Changes to a nanobody designed against a HicA family toxin

The target was an addiction module toxin of the HicA family.

Target sequence: MPVSGKEFCRVLSQNGWYLARVSGSHHIYKHEDLNKIATIPIHGSRDLRYGTYKKLLKDTGLTEDDF

Starting nanobody, numbered sequentially along the chain: QVQLQESGGGLVQAGGSLTLSCAVSGLTSDISGTGWFRQAPGKEREFVAAITASRGSTYYTDSVKGRFTISRDNAKNTVFLQMNSLKPEDTAVYYCAAKIWGTGGRIRDEEGYNYWGQGTQVTVSS

Folding the sequences together gives this model.
């Protein structure tokens, strides 16, 4: 089940990602160790669209169980 | 609101060992990482070690690698710093600090940490 962009960012931060910058509604996270970037759309408490959520899981290596 | 309380500091001879503890309480679900920093007399506070909240990845400043180990007991909300092979250069006040998600900056960067303990003195005699 999709979570909000805020919740995705919270879990990212617990897993070695840090906020690098904010561009409009997009929060750009980088990984402490890996050369990886993830861009999380933040629209209040609104859940991520399903396609965006699944893409972010794949790109970050997080799974549904991390939520 | 997060509260941090360090313990375990003291006087130890060079080559000795000491374990620091950091008891963490309050809104701990917001914590993205917990770190140890130290400040020697006349010097700026420096990063020592940190551990991430979920998967427990660890980070160390170069001068302590192989000698210090950071670890966590999630059941007790306590973070530990095991300090072995202590040197007089390790003498400092050691601070525990908590980083909250969304604050920016890398885990070794002091400015990203939101909550700080009061510090515990470690003195290593030669």
């Amino acid at each position: 089940m999709p979570v909000s962009g805020k919740e995705f960012c919270r879990v990212l931060s617990q897993n070695g990602w840090y906020l690098a910058r904010v561009s409009g509604s997009h929060h750009i996270y980088k990984h402490e160790d890996l050369n990886k970037i993830a861009t999380i759309p933040i629209h209040g408490s609104r859940d991520l669209r399903y396609g965006t959520y699944k893409k972010l899981l794949k790109d970050t290596g997080l799974t549904e169980d991390d939520f | 609101q997060v509260q941090l309380q360090e313990s375990g500091g003291g006087l130890v001879q060079a080559g000795g060992s000491l374990t620091l503890s950091c008891a963490v309480s309050g809104l701990t679900s917001d914590i993205s990482g917990t770190g140890w920093f130290r400040q020697a007399p006349g010097k700026e506070r420096e990063f020592v070690a940190a551990i991430t909240a979920s998967r427990g990845s660890t980070y160390y400043t170069d001068s302590v690698k192989g000698r210090f180990t950071i670890s966590r007991d999630n059941a007790k909300n306590t973070v530990f710093l095991q300090m072995n092979s202590l040197k007089p250069e390790d003498t400092a006040v050691y601070y525990c600090a908590a980083k909250i998600w969304g604050t920016g900056g890398r885990i070794r960067d002091e400015e990203g940490y939101n909550y700080w303990g009061q510090g515990t003195q470690v003195t290593v005699s030669s």

Every structure and effect reported here came from prediction, and none was measured.

The first trial changed the nanobody's tryptophan 101 to leucine. This CDR3 tryptophan had rested against Lys6, Cys9 and Arg10 on a target helix. The change was predicted to be strongly deleterious, and the nanobody could no longer be placed reliably on the target. Leucine, although hydrophobic, was probably too small to cover the surface spanned by the indole ring.

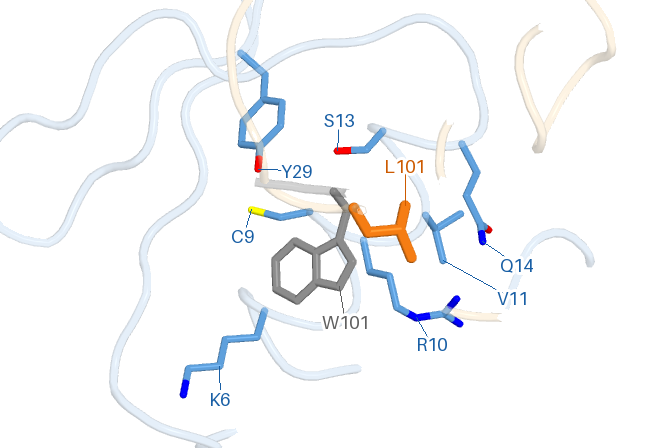
Tryptophan 101 (gray) to leucine (orange), overlaid on the earlier pose, with target residues including Lys6, Cys9 and Arg10 in blue. Here and below, any dashes link polar atoms that lie close in one sampled model; the description keeps to bonds found in a majority of the models.

Trial 2 changed tryptophan 101 to arginine, replacing the same ring against the target's Lys6, Cys9 and Arg10. Predicted binding was much weaker than for the starting design, with no dependable binding arrangement. Arginine had length but no broad aromatic face, and its charge may have been unwelcome beside two basic residues.

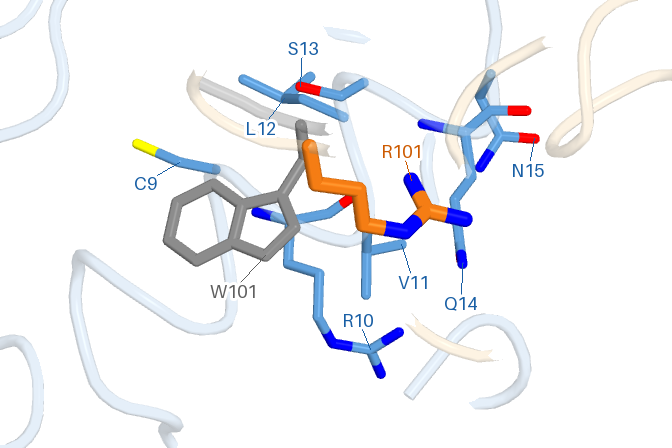
Tryptophan 101 to arginine, overlaid on the earlier pose near the target's Cys9 and Arg10.

Trial 3 combined serine 29 to aspartate in CDR1 with threonine 52 to valine in CDR2. The backbone of Ser29 had hydrogen bonded to the target's Gln14, while Thr52 had only grazed Gln14 and Gly16. The pair was predicted to be beneficial, and this design became the incumbent. The Asp29 backbone bonded to the target's Arg10 and Gln14, and Val52 settled against Gln14, Asn15 and Gly16. Hydrogen bonds also appeared from the nanobody's Ile31 and Arg55 to target Gln14, and from its Arg106 to the backbone of target Glu32. Exchanging a hydroxyl for a methyl may have improved the fit at the helix end, though this trial alone could not separate the changes.

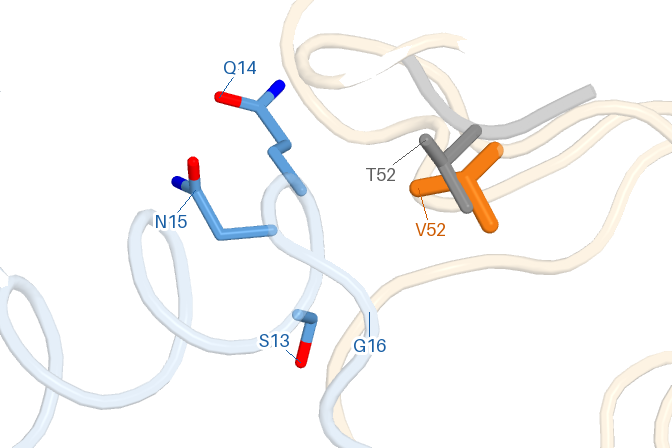
Threonine 52 to valine, beside the target's Gln14, Asn15 and Gly16.

In trial 4, glycine 104 was changed to glutamate at a CDR3 position that had just brushed the target's Leu19. Predicted affinity increased, and the change was kept. Glu104 lay against Leu19, while the nanobody's Arg106 lost its bond to target Glu32. No salt bridge appeared, so the benefit probably came from glutamate's methylene groups covering the leucine.

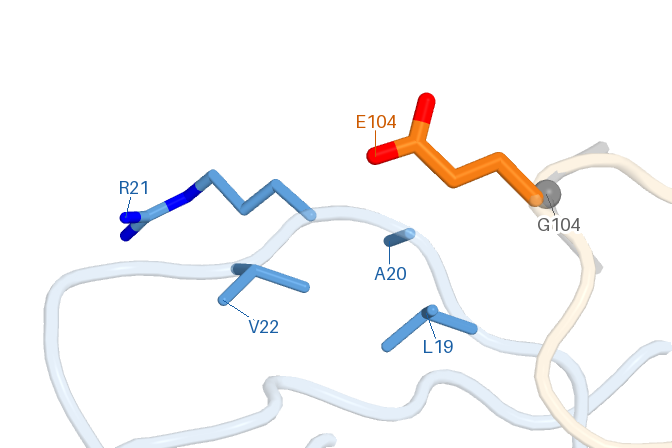
Glycine 104 to glutamate, alongside the target strand from Leu19 to Val22.

Trial 5 returned aspartate 29 to serine. The aspartate had used its backbone to bond with the target's Arg10 and Gln14. The change was predicted to be neutral, so the incumbent retained Asp29. Serine made the same backbone bonds, suggesting that this side chain mattered little and that Val52 had supplied most of the gain in trial 3.

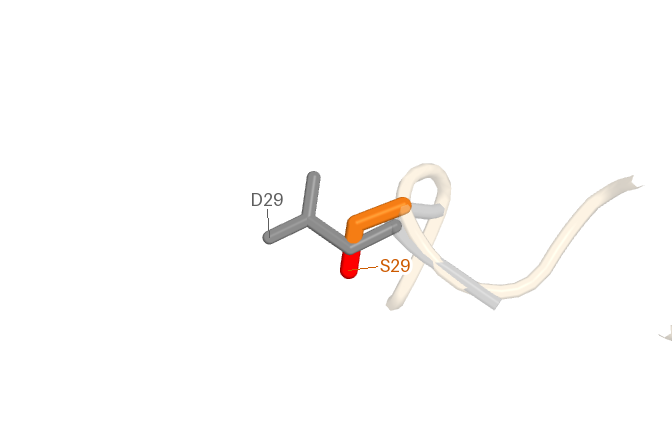
Aspartate 29 to serine, with no target residue near enough to be drawn.

Trial 6 changed serine 32 to phenylalanine in CDR1, where the serine had sat against the target's Ser13. The variant was a far poorer predicted binder and had no well-defined position on the target. There was probably no room for an aromatic ring so close to the helix.

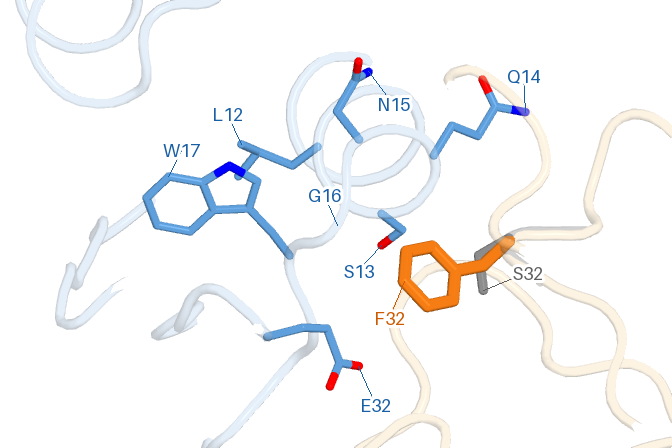
Serine 32 to phenylalanine, overlaid on the earlier pose near the target's Ser13 and Gln14.

Trial 7 paired aspartate 30 to serine in CDR1 with glycine 105 to arginine in CDR3. Asp30 had made marginal contact with the target's Arg10, and Gly105 had shared a backbone-to-backbone hydrogen bond with its Leu19. Together the changes were predicted to impair binding severely. Ser30 had no consistent contact, and Arg105 lost the backbone bond, only skimming the target's Tyr18 and Leu19. A side chain at 105 may have pushed the loop off the target strand, although a cost from Ser30 could not be excluded.

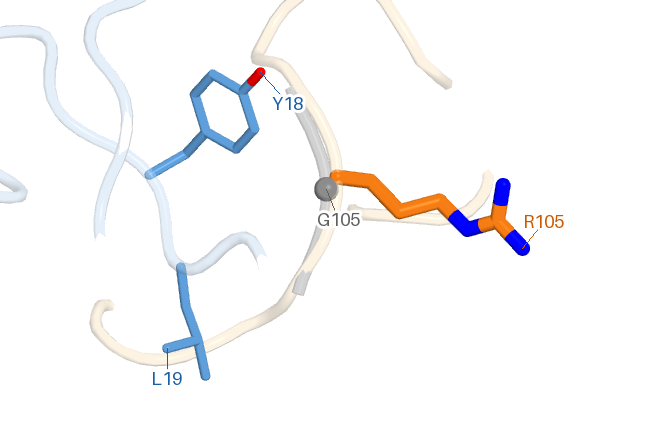
Glycine 105 to arginine, next to the target's Tyr18 and Leu19.

Trial 8 changed serine 32 to glycine, removing the side chain that had met the target's Ser13. Predicted binding was stronger, making this the new incumbent. Gly32 touched the target's Ser13 and Gln14 only lightly, but the nanobody's Ala53 now pressed against Gln14. Taken with the phenylalanine result, this suggested a tight spot where less bulk let the neighbouring loop approach the helix.

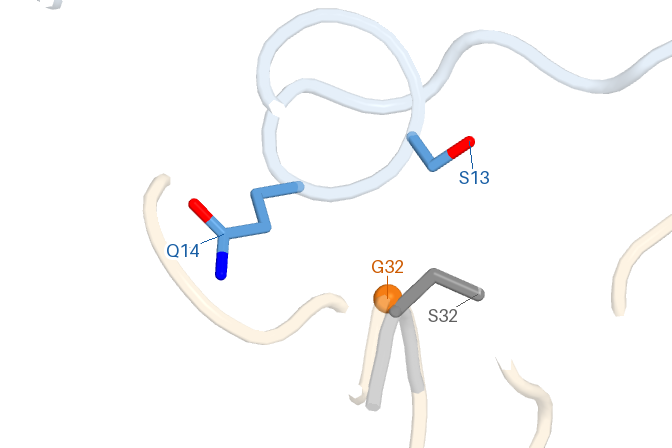
Serine 32 to glycine, facing the target's Ser13 and Gln14.

Trial 9 made two CDR2 changes, serine 54 to leucine and tyrosine 59 to lysine. Ser54 had lain against the target's Gln14, their backbones hydrogen bonded. Tyr59 had contacted the target loop residues Glu32 and Asp33, with a hydrogen bond to the latter. The result was a better predicted binder, and both changes were carried forward. Leu54 preserved the serine's contacts. Lys59 stayed against Glu32, bonded to its backbone and formed a salt bridge with Asp33, which also gained a hydrogen bond from the nanobody's Ser57. A positive charge facing this acidic loop was a plausible explanation, but neither change was tested alone.

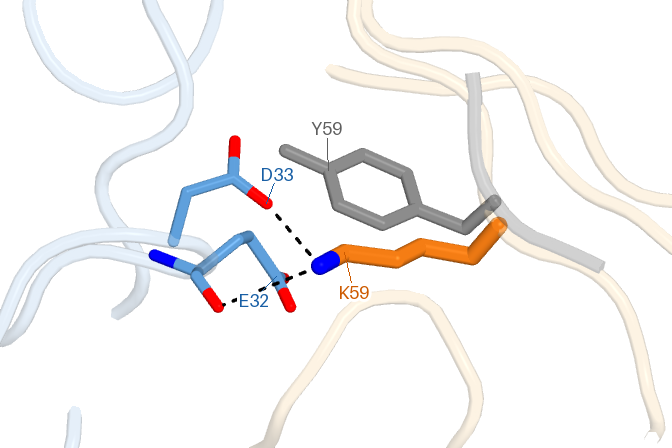
Tyrosine 59 to lysine, with the target's Glu32 and Asp33.

Trial 10 changed isoleucine 107 to phenylalanine in CDR3. The isoleucine had leaned on the target's Glu32 and bonded to it through its own backbone. Predicted affinity decreased sharply. Phe107 lay against the target's Gly16 and Tyr18 instead, and the nanobody's Ser57 and Lys59 lost hydrogen bonds to the acidic loop. The larger ring apparently needed a different site and disturbed its neighbours in reaching it.

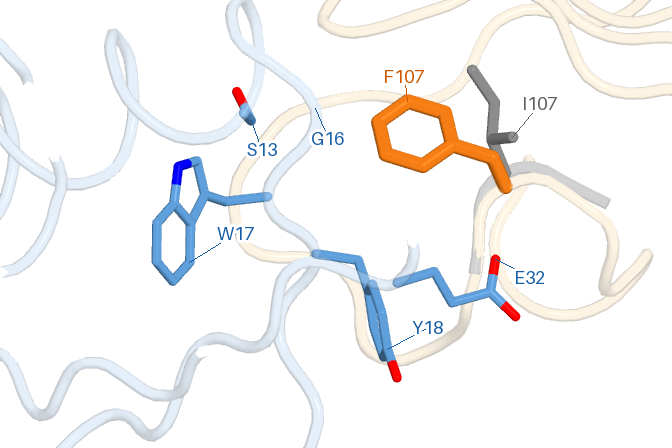
Isoleucine 107 to phenylalanine, among the target's Gly16, Tyr18 and Glu32.

In trial 11, valine 52 was changed to glutamine where it had fitted against the target's Gln14, Asn15 and Gly16. This was predicted to be highly deleterious. Gln52 kept only the Gly16 contact, and the nanobody's Lys59 came away from target Glu32, which its Arg106 now touched. The site seemed to prefer a compact nonpolar group, since valine had outperformed both the similarly shaped threonine and the longer, polar glutamine.

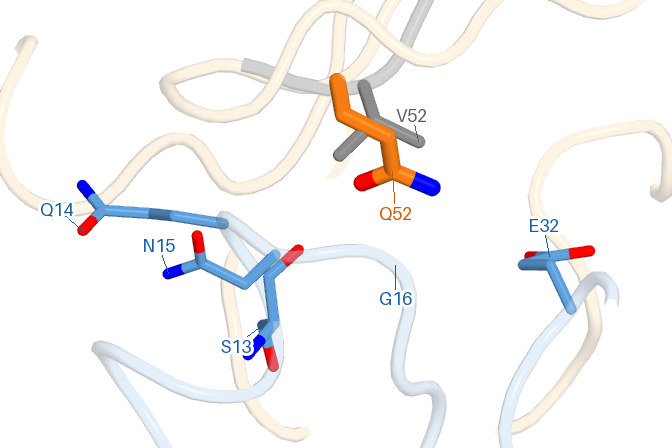
Valine 52 to glutamine, near the target's Gln14, Asn15 and Gly16.

Trial 12 changed glycine 105 to valine, at the backbone pairing with the target's Leu19. Predicted binding was far weaker, and no reliable complex emerged. As with the arginine variant, the likely reason was that the pairing required the close approach or backbone angles that glycine allows. This time no second change could share the blame.

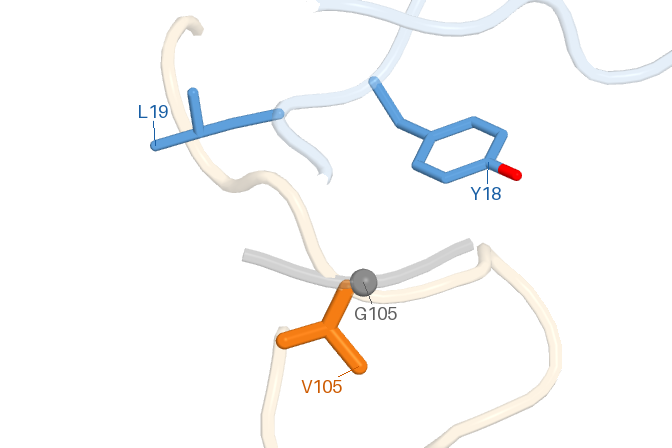
Glycine 105 to valine, overlaid on the earlier pose beside the target's Tyr18 and Leu19.

Trial 13 changed isoleucine 107 to proline, replacing a residue that had both packed against the target's Glu32 and offered it a backbone hydrogen bond. The change was predicted to impair binding greatly, leaving the nanobody's placement uncertain. Proline lacks an amide hydrogen and restricts the backbone, so it may have removed that bond and bent CDR3.

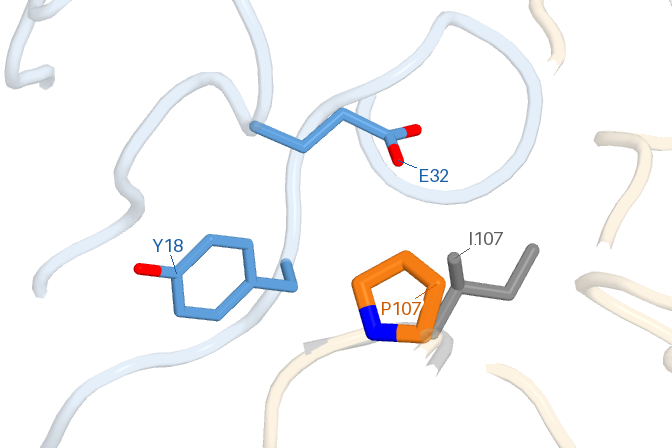
Isoleucine 107 to proline, with the target's Tyr18 and Glu32.

Trial 14 combined leucine 54 to methionine with glycine 102 to isoleucine. Leu54 had held the target's Gln14 through packing and a backbone bond, while Gly102 in CDR3 had scarcely reached the target's Leu19 and Tyr29. This design was a much poorer predicted binder. It gave no trustworthy arrangement, so contacts could not explain the loss. Adding a branched side chain to a loop glycine seemed more disruptive than exchanging similar hydrophobic residues, but the effects were not separated.

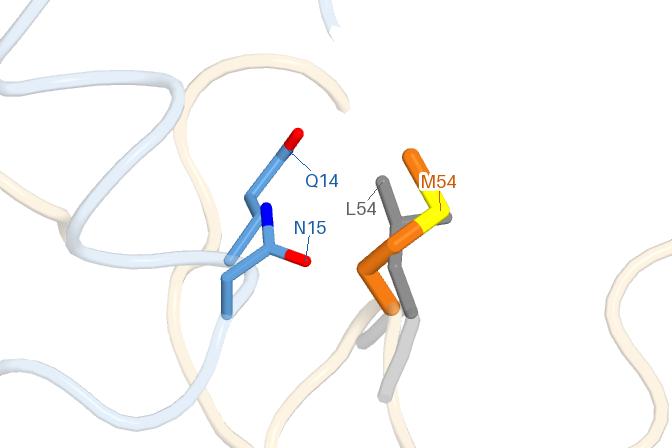
Leucine 54 to methionine, beside the target's Gln14 and Asn15.

Trial 15 changed arginine 106 to asparagine in CDR3, where the arginine had lain against the target's Tyr18. Predicted affinity decreased. Asn106 still contacted Tyr18, but the nanobody's Val52 lost its packing against target Gln14. The shorter side chain may have covered the ring less well and let the nanobody shift.

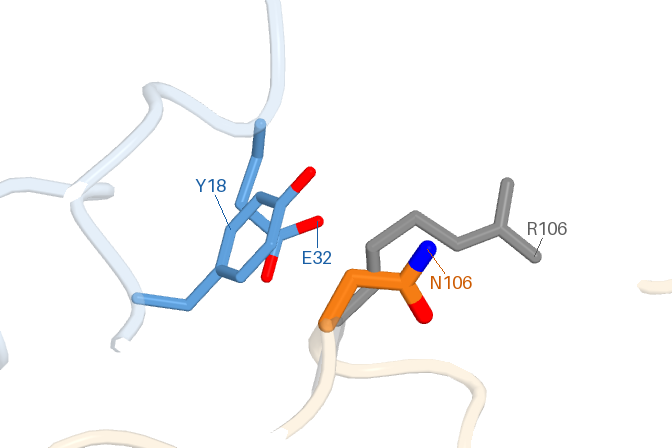
Arginine 106 to asparagine, near the target's Tyr18 and Glu32.

Trial 16 changed alanine 53 to leucine in CDR2. The alanine had been tucked against the target's Gln14. Predicted binding was much weaker, and the variant found no convincing fit. Leucine probably overfilled a space suited to a methyl group.

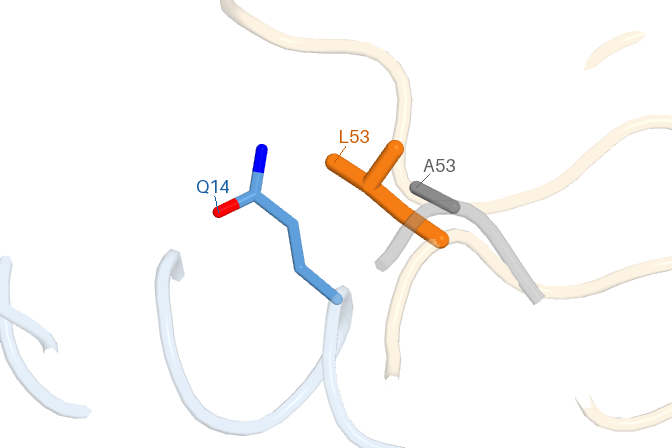
Alanine 53 to leucine, overlaid on the earlier pose at the target's Gln14.

The best design was the incumbent from trial 9, a far better predicted binder than the starting nanobody, with a confidently modelled interface. It carried serine 29 to aspartate, serine 32 to glycine, threonine 52 to valine, serine 54 to leucine, tyrosine 59 to lysine and glycine 104 to glutamate.

Final sequence: QVQLQESGGGLVQAGGSLTLSCAVSGLTDDIGGTGWFRQAPGKEREFVAAIVALRGSTKYTDSVKGRFTISRDNAKNTVFLQMNSLKPEDTAVYYCAAKIWGTEGRIRDEEGYNYWGQGTQVTVSS

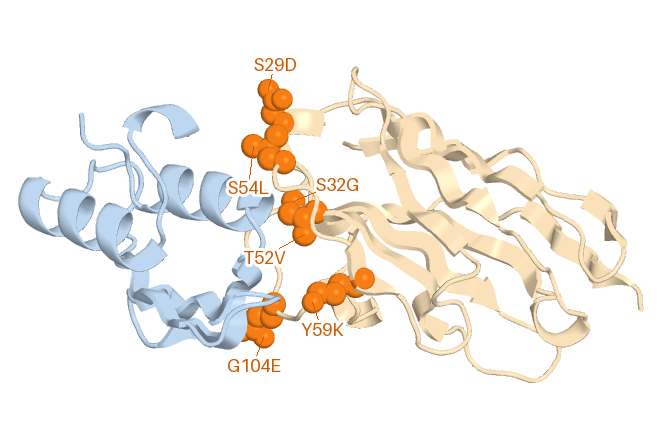
The final complex, with the target pale blue, the nanobody pale orange and side chains that differ from the start as orange spheres.

Along the target helix and its end, the predictions favored a nanobody with a broad aromatic Trp101, a compact nonpolar Val52, and very small residues at 32 and 53. Position 29 acted through its backbone and accepted serine or aspartate. At the target's Tyr18 and Leu19, they favored Gly105 for backbone pairing, flanked by the longer side chains of Glu104 and Arg106. At the target's acidic Glu32 and Asp33, they favored Ile107 with its backbone free to bond, and a positive Lys59, though lysine was only introduced together with Leu54. The nanobody's Arg55, which bonded to the target's Asn15 and Asp66, was never varied. The predictions argued against bulk at 32, 53 or 105, a long polar residue at 52, asparagine at 106, phenylalanine or proline at 107, and trading the tryptophan at 101 for leucine or arginine.